# Swaps on a two-helix minibinder: what does each one do?

The target is an integrase catalytic domain-containing protein from Xanthomonadaceae.

Target sequence: MTEPDTAWASDFTFIRTHEGWMYLAVVIDLFSRQVVGWAMRDRADTELVVQALLSAVWRRKPNAGCLVHSDQGSVYTSDDWQSFLASHGLVCSMSRRGNCHDNAPMESFFGLLKRERIRRRIYPTKDAARAEVFDYIEMFYNPNRRHGSTGDLSPVEFERRYAQRGS

Starting minibinder sequence: QRELRAKLQFFRYAFAYFRIYRERGSINPEQYRRVYRRGRELFRALYEAIKKDPSLARIFLEFLRELR

Computed backbone of the complex, before any changes:
Amino acid sequence: MTEPDTAWASDFTFIRTHEGWMYLAVVIDLFSRQVVGWAMRDRADTELVVQALLSAVWRRKPNAGCLVHSDQGSVYTSDDWQSFLASHGLVCSMSRRGNCHDNAPMESFFGLLKRERIRRRIYPTKDAARAEVFDYIEMFYNPNRRHGSTGDLSPVEFERRYAQRGS
Amino acid sequence: QRELRAKLQFFRYAFAYFRIYRERGSINPEQYRRVYRRGRELFRALYEAIKKDPSLARIFLEFLRELR
Repeated sequence: MTEPDTAWASDFTFIRTHEGWMYLAVVIDLFSRQVVGWAMRDRADTELVVQALLSAVWRRKPNAGCLVHSDQGSVYTSDDWQSFLASHGLVCSMSRRGNCHDNAPMESFFGLLKRERIRRRIYPTKDAARAEVFDYIEMFYNPNRRHGSTGDLSPVEFERRYAQRGS
Repeated sequence: QRELRAKLQFFRYAFAYFRIYRERGSINPEQYRRVYRRGRELFRALYEAIKKDPSLARIFLEFLRELR
């Protein structure tokens, strides 16, 4: 990827709480590794992933033609998901067996979240899980977590440098 | 409207964050200012959206119930 908001990846995972499971969907920009959208619900349904993508669209306002990569899971193959992408000018792309390049940033992000913040914790409430995810994504990962793959820059800083060079 | 729900969900996450981290005594002032600024932008946008489409008021009332 040579610029932001040309290809995104979306996937979801679960987080344990003593009040039941929470599901977290994220949308990651494949240029900067920034989490550009996310949502949490107590069900792994189409609305979860639509809400995550809506938050990304609100944050980024991508041009028509931005690719959205996902697996072939039932939520990502649903008519609701497909219609939502089309209505916002987004292009659906589904990973097939063996297409690791499209999913690698997502698997890396969930791995980091679970190793660096969640570990083996079971949060006391669903709100506690929401708060921890908010802090990790918005207050640590995007603005401050440095990545060797982007020259030891955080996702936010990597995009800022790109915007400065694009003049 | 799904777009409004997505914007309100972000605010719900921010409230959960402030409530939990305030009780722990560990709120960073920069984090507070960032979330506060986004919250003001959200409420301003909500007001304008309800003016254009009053049926969205139900979504806002649902959000208030979630805040307790």

Structures and outcomes alike are computed: a prediction model's score of the interface, not an assay, decides how each variant fares.

## A to M at position 6, A to T at position 14

Both positions lie on the binder's first helix. What happens when the small A at each is swapped, to M at position 6 and to T at position 14?

The variant is expected to be a stronger binder, and it becomes the parent. The starting design has no dependable predicted placement, so its old contacts cannot be described. Now the backbone at M6 hydrogen-bonds to target Q51, while its side chain rests against target L54, S55 and W58. T14 sits against target F134. M's larger nonpolar side chain probably helps beside L54 and W58, though the two swaps are not separated.

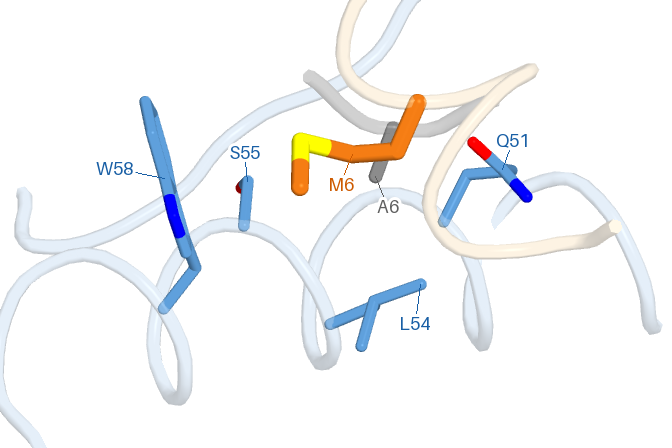
Close-up of A to M at position 6, with the old side chain in gray, the new one in orange and target residues Q51, L54, S55 and W58 in blue. These views use one predicted model apiece and draw its polar contacts as dashes; the text goes by what most predictions agree on, which may be fewer bonds.

## R to Q at position 5, R to Y at position 12, L to I at position 42

Does the parent gain from Q at position 5 and Y at position 12 on helix 1, together with I at position 42 on helix 2?

The variant is expected to bind about as well as the parent, which stays in place. R12 forms a salt bridge with target D127 but lies near the like-charged R130. Y12 keeps a hydrogen bond to D127 and leans on both residues, so one favorable interaction may simply replace another. Position 5 makes only slight contact with the target before and after, as does position 42 with W58. Elsewhere, V35 gains F134 and M139, while Y13 loses M40 and A16 loses D127.

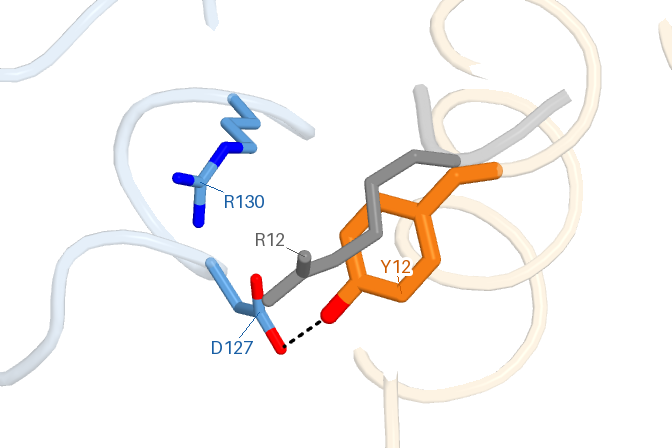
Close-up of R to Y at position 12, with target residues D127 and R130.

## F to S at position 10, Y to K at position 21

What if two aromatic residues on helix 1 give way to a small polar S at position 10 and a charged K at position 21?

The variant is expected to be a far weaker binder, so the parent is kept. In the parent, F10 lies against target W38 and S55. Y21 touches A131 and D135 and hydrogen-bonds to E132. The variant has no reliable predicted placement, so no replacement contacts can be read. Losing two aromatic side chains may be the cost, but the pair does not show which matters more.

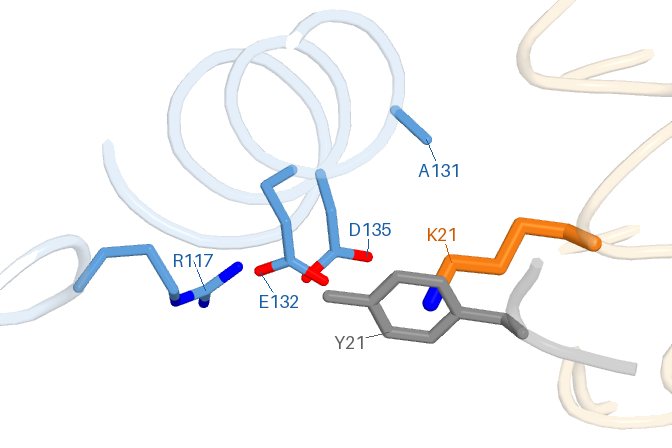
Close-up of Y to K at position 21, with target residues R117, A131, E132 and D135.

## Q to D at position 9, Y to N at position 13, R to E at position 33

How does the parent respond to D at position 9 and N at position 13 on helix 1, plus E at position 33 on helix 2?

The variant is expected to be a stronger binder, and all three swaps carry forward. Q9 makes only light contact with target M40, whereas D9 forms a salt bridge with target R130. Y13 covers W38, A39, M40 and R130 and hydrogen-bonds to M40's backbone; N13 keeps W38 and R130 and hydrogen-bonds to R130 instead. Position 33 has no steady contact either way, and F10 trades S55 for F134. An acidic D near a basic R130 is a plausible source of the gain, but it is not isolated.

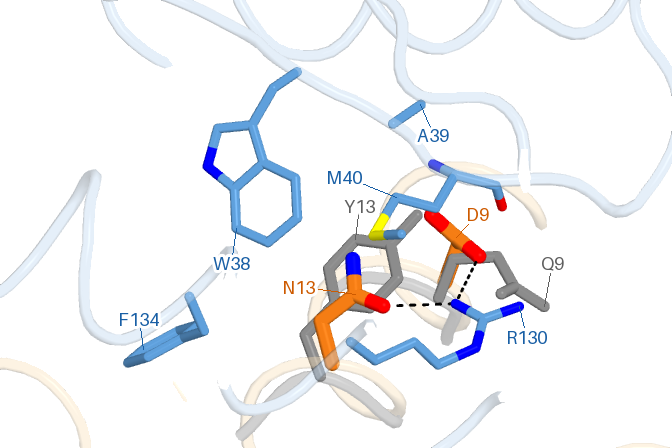
Close-up of Y to N at position 13 and Q to D at position 9, with target residues W38, A39, M40, R130 and F134.

## R to F at position 5, N to G at position 13, Y to F at position 21

Can helix 1 take F at position 5, G at position 13 and F at position 21?

The variant is expected to be a far weaker binder, and the parent remains. R5 has little to lose, as it only brushes target Q51. N13 contacts W38 and hydrogen-bonds to R130, while Y21 covers A131, E132 and D135 and hydrogen-bonds to E132. The model finds no trustworthy placement for the variant. G has no side chain to reach R130 and F lacks Y's hydroxyl, so lost polar contacts may contribute, in shares that cannot be told apart.

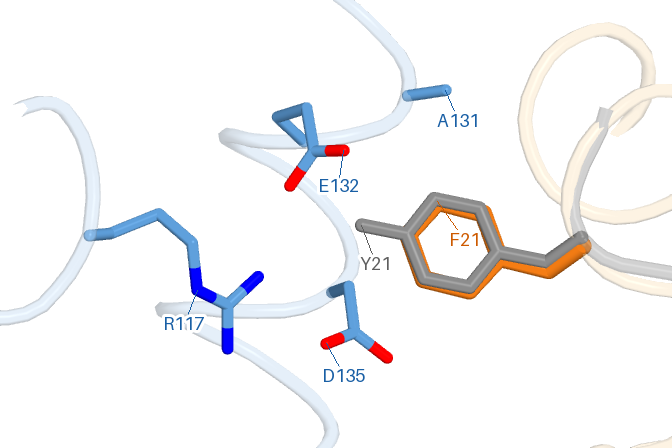
Close-up of Y to F at position 21, with target residues R117, A131, E132 and D135.

## E to R at position 3, N to L at position 13

What follows from reversing the charge at position 3 and placing a nonpolar L at position 13, both on helix 1?

The variant is expected to be a far weaker binder, leaving the parent unchanged. E3 rests on target L54, and N13 touches W38 and R130 with a hydrogen bond to the latter. No firm pose is predicted after the swaps. L cannot make N's side-chain hydrogen bond, which may hurt beside R130, but the charge reversal at position 3 could matter too.

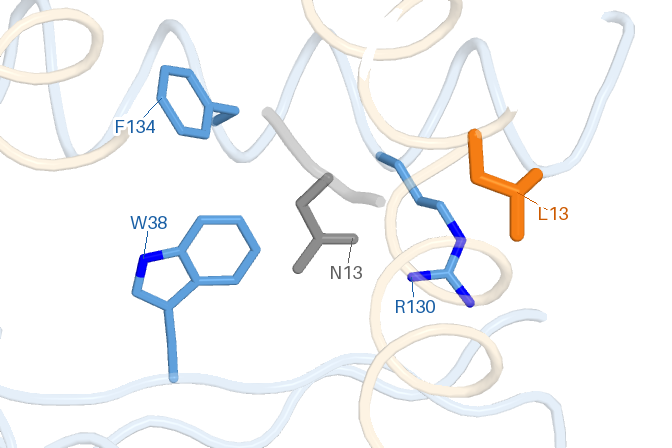
Close-up of N to L at position 13, with the variant laid onto the earlier design's pose and target residues W38, R130 and F134 shown.

## D to I at position 9, A to Y at position 16, I to K at position 20

Now helix 1 receives I at position 9, Y at position 16 and K at position 20. Does the interface tolerate them?

The variant is expected to be a far weaker binder, so none of these swaps is kept. In the parent, D9 pairs with target R130, A16 sits against D127, and I20 lies on A128 and A131. The variant's placement is too uncertain to show what replaces them. The swaps remove a charge that suits R130 and put a charge where I20 meets two small nonpolar residues; either change could contribute, as could the much bulkier Y16.

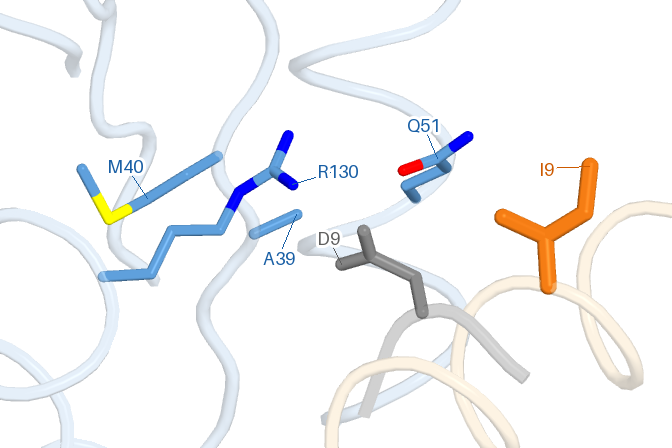
Close-up of D to I at position 9, with target residues A39, M40, Q51 and R130.

## Y to F at position 17, K to A at position 51

How much depends on the hydroxyl of Y17 on helix 1, when K51 on helix 2 also becomes A?

The variant is expected to be a weaker binder, and the parent stays. Y17 rests on target F134, D135 and M139 and hydrogen-bonds to D135. F17 keeps those neighbors and adds A131, but loses the hydrogen bond. Position 51 has no steady target contact before or after. The missing bond may therefore explain some of the drop, though the swaps are tested together.

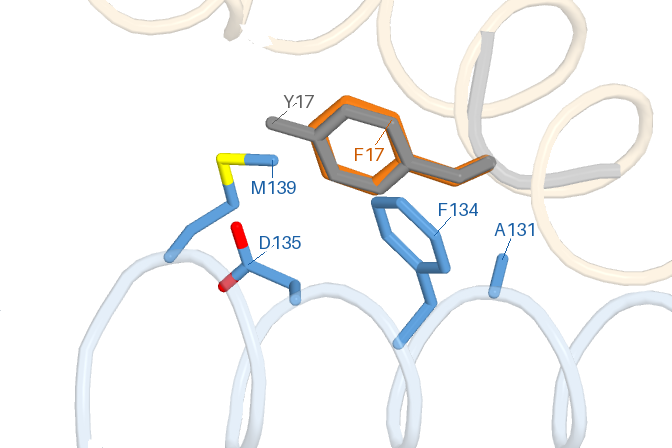
Close-up of Y to F at position 17, with target residues A131, F134, D135 and M139.

## E to D at position 3, K to R at position 7, R to L at position 34

Two swaps on helix 1 keep their charge, D at position 3 and R at position 7, while L replaces R34 on helix 2. Is that a fair trade?

The variant is expected to be a weaker binder, and the parent is retained. E3 rests on target L54 and K7 on W58, but D3 and R7 make only marginal contact with the same residues. L34 does settle more firmly on M139, where R34 had only light contact with E138 and M139. F10 also loses F134. Keeping the charge does not preserve the packing, and D's shorter side chain may be part of the reason.

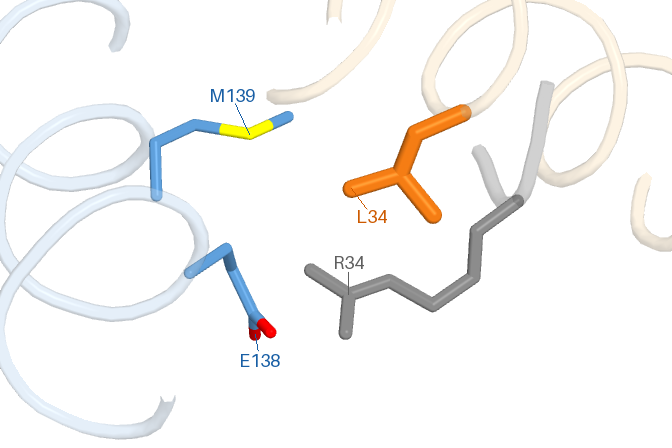
Close-up of R to L at position 34, with target residues E138 and M139.

## M to T at position 6, V to W at position 35

What does the parent do with a smaller, polar T at position 6 on helix 1 and a large W at position 35 on helix 2?

The variant is expected to be a weaker binder, so M6 and V35 remain. T6 keeps the backbone hydrogen bond to target Q51 and adds another to that residue, yet it touches only L54 and S55, not W58. V35 rests on F134, while W35 finds no steady contact. The lost nonpolar contact probably outweighs the extra hydrogen bond, though the two positions are not separated.

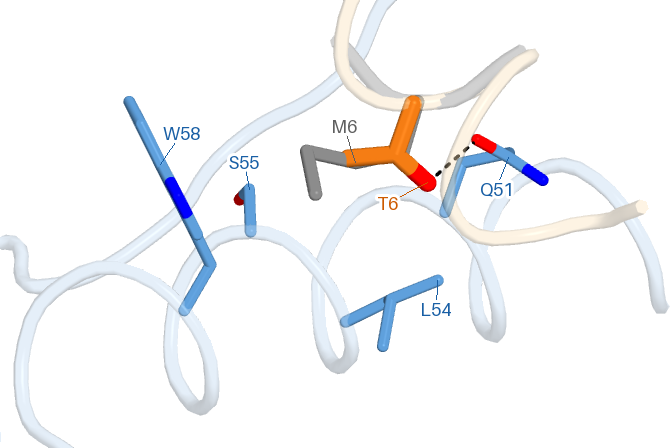
Close-up of M to T at position 6, with target residues Q51, L54, S55 and W58.

## R to Q at position 2, R to E at position 24, Q to M at position 31

What if helix 1 gives up positive charge at both ends, with Q at position 2 and E at position 24, while helix 2 takes M at position 31?

The variant is expected to be a weaker binder, and the parent keeps its place. R2 forms salt bridges with target E47 and D80 and rests on V50; Q2 makes only faint contact with V50, Q51, L54 and F84. R24 pairs with E132, whereas E24 has no steady contact. Position 31 lies against M139 either way, and Y21 loses E132. Removing positive charge opposite acidic residues is the likely cost.

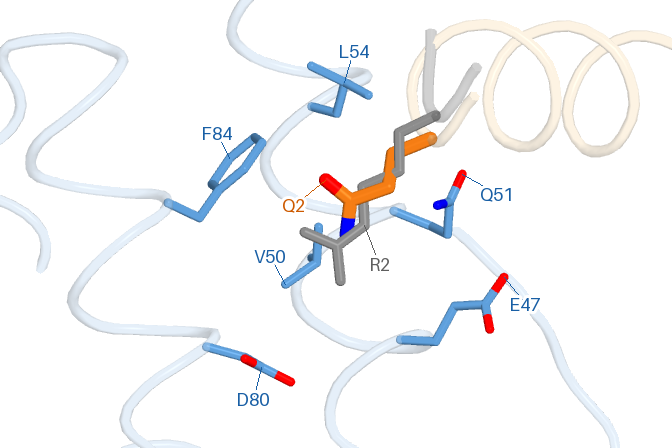
Close-up of R to Q at position 2, with target residues E47, V50, Q51, L54, D80 and F84.

## R to K at position 2, Y to Q at position 17, Y to M at position 21

This time position 2 keeps its positive charge as K, while Y17 becomes Q and Y21 becomes M, all on helix 1. Does the interface hold?

The variant is expected to be a far weaker binder, and the parent is unchanged. Y17 covers target F134, D135 and M139, and Y21 covers A131, E132 and D135. Each also makes a hydrogen bond, to D135 and E132 respectively. The variant yields no settled pose. Because K preserves the charge at position 2, the loss of two aromatic side chains is the more likely problem, but this remains an inference.

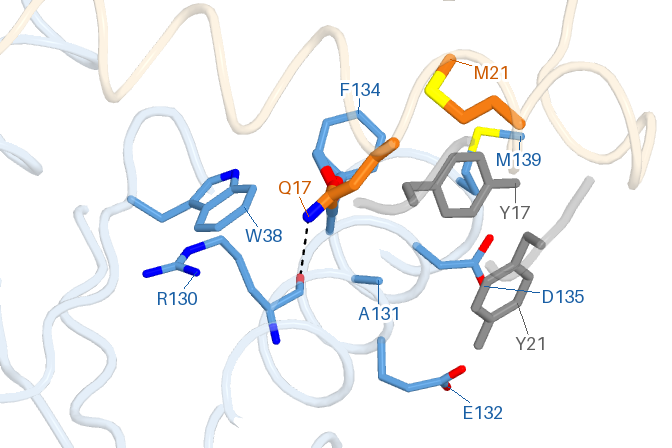
Close-up of Y to Q at position 17 and Y to M at position 21, with target residues W38, R130, A131, E132, F134, D135 and M139.

## M to Q at position 6, R to N at position 19, Y to L at position 21

Can helix 1 accept a polar Q at position 6, an uncharged N at position 19 and a nonpolar L at position 21?

The variant is expected to be a far weaker binder, so the parent holds. M6 lies against target L54, S55 and W58, R19 forms a salt bridge with D127, and Y21 combines packing with a hydrogen bond to E132. No believable placement emerges for the variant. Each swap removes a feature that seems to suit its neighbors, and their separate costs are unknown.

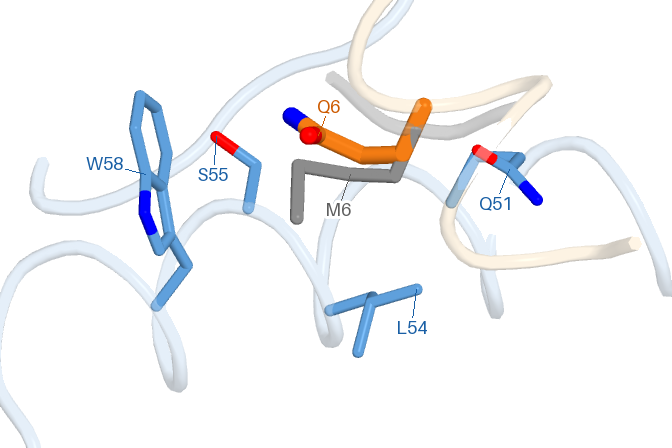
Close-up of M to Q at position 6, with target residues Q51, L54, S55 and W58.

## R to E at position 5, F to Q at position 10, Y to F at position 17

Y to F at position 17 returns, now beside E at position 5 and Q at position 10, all on helix 1. Does the new company matter?

The variant is expected to be a stronger binder, and all three swaps enter the parent. F17 again gains target A131 and gives up the hydrogen bond to D135. Q10 moves from F134 to W58. E5 lies near the like-charged E47, which would not normally help. The contacts do not explain the gain, and no single swap can be credited with it.

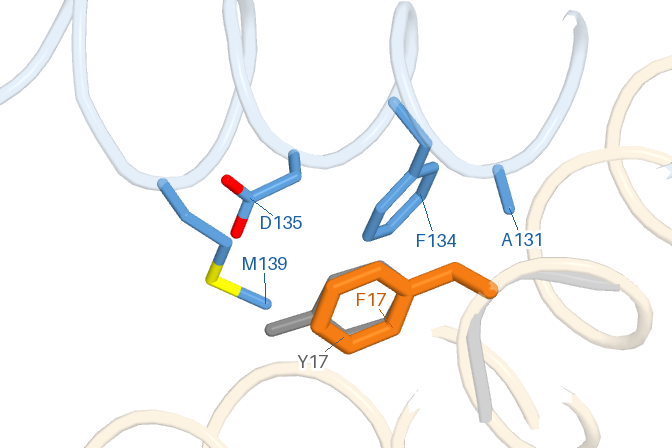
Close-up of Y to F at position 17, with target residues A131, F134, D135 and M139.

## R to M at position 38

On helix 2, what is the charge of R38 worth when M replaces it alone?

The variant is expected to bind about as well as the parent, which is kept. R38 forms a salt bridge with target E138 but sits near the like-charged R59. M38 rests on F134 and E138 instead. Nonpolar contact may roughly compensate for the lost salt bridge.

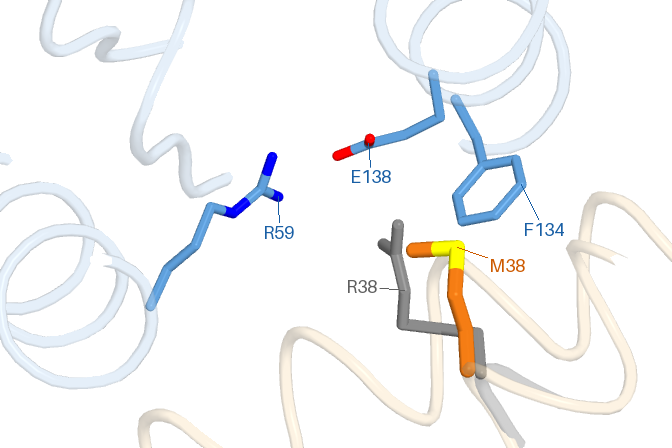
Close-up of R to M at position 38, with target residues R59, F134 and E138.

## K to L at position 7

Position 7 on helix 1 faces target W58. Does it prefer a charged K or a nonpolar L?

The variant with L is expected to be a stronger binder, and it becomes the parent. Both side chains rest on W58, so the contact itself does not change in kind. L's nonpolar character probably suits the aromatic W58 better, and here no other swap clouds the comparison.

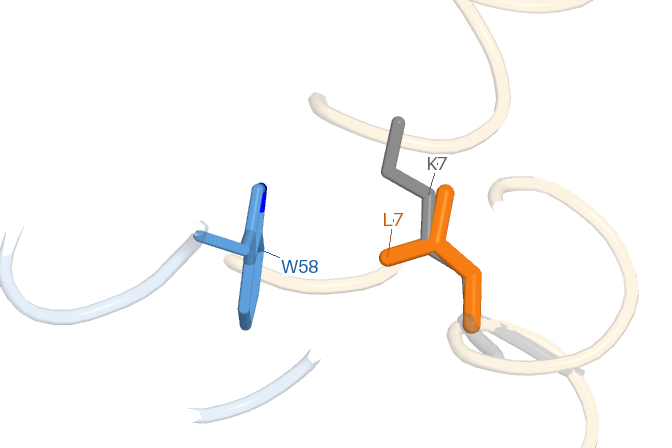
Close-up of K to L at position 7, with target residue W58.

## Y to K at position 21, R to M at position 38, E to A at position 48

Can K21 on helix 1 exploit nearby acidic residues, with M at position 38 and A at position 48 on helix 2?

The variant is expected to be a weaker binder, so the parent stands. K21 forms salt bridges with target E132 and D135 but loses Y21's contact with A131 and its hydrogen bond to E132. M38 again trades a salt bridge for contact with F134, and position 48 has no steady contact either way. Q10 gains S55 and V35 gains F134, but E5 now lies near E47 and Q31 loses its hydrogen bond to D135. Losing the aromatic ring at position 21 may cost more than the new charge pairs return.

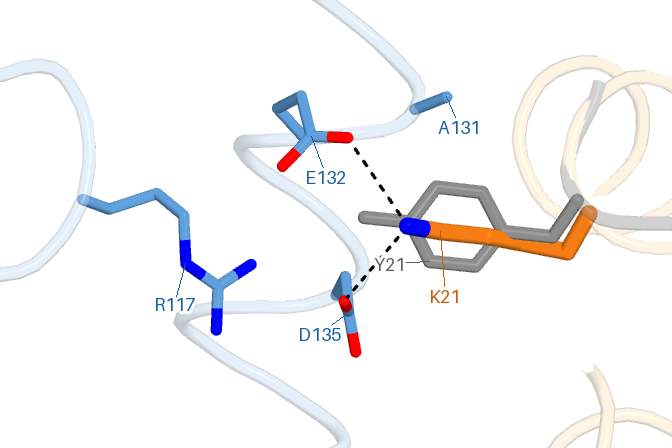
Close-up of Y to K at position 21, with target residues R117, A131, E132 and D135.

## The best design

The overall best is the parent formed by K to L at position 7, which also carries M6, T14, D9, N13, E33, E5, Q10 and F17. It is predicted to be a far stronger binder than the starting design.

Best minibinder sequence: QRELEMLLDQFRNTFAFFRIYRERGSINPEQYERVYRRGRELFRALYEAIKKDPSLARIFLEFLRELR

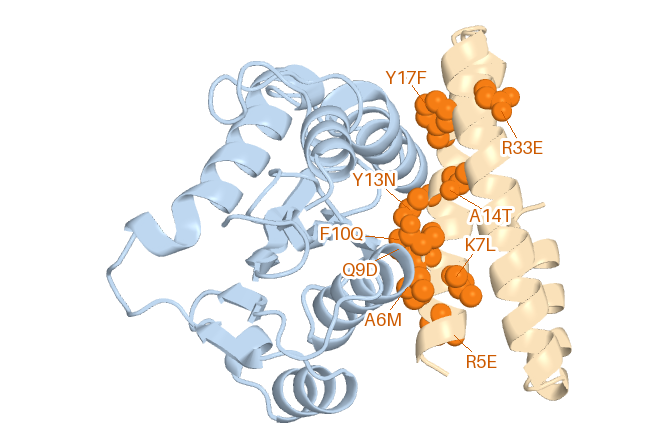
The whole final complex, with the target in pale blue, the binder in pale orange and side chains that differ from the start as orange spheres.

## What does this target want from a binder?

The predictions favor a first helix that carries most of the interface. Near target L54 and W58, they favor nonpolar side chains: M at position 6 and L at position 7. The L swap is the clearest lesson, because it is tested alone. T and Q at position 6 appear only in weaker variants, always with other swaps.

Charge should match its surroundings. R2 faces target E47 and D80, R19 faces D127, R24 faces E132, and D9 faces R130. The predictions give reason to avoid neutralizing or reversing these charges, though each such test includes other swaps. N at position 13 also appears suited to R130, while G and L there occur only in far weaker variants.

Position 21 favors Y, which combines an aromatic surface with a hydrogen bond to E132. Variants with K, F, M or L there all fare worse, though never in isolation. Position 17 is less settled: F appears in both a weaker and a stronger variant, so its partners or setting matter.

The second helix adds support through Q31 and R34 near M139, and through E41, L42 and A45 around W58. Position 38 is tolerant, with R and M predicted to do about equally well. Across the interface, a new hydrogen bond or salt bridge is not enough to recommend a swap if it sacrifices well-matched packing.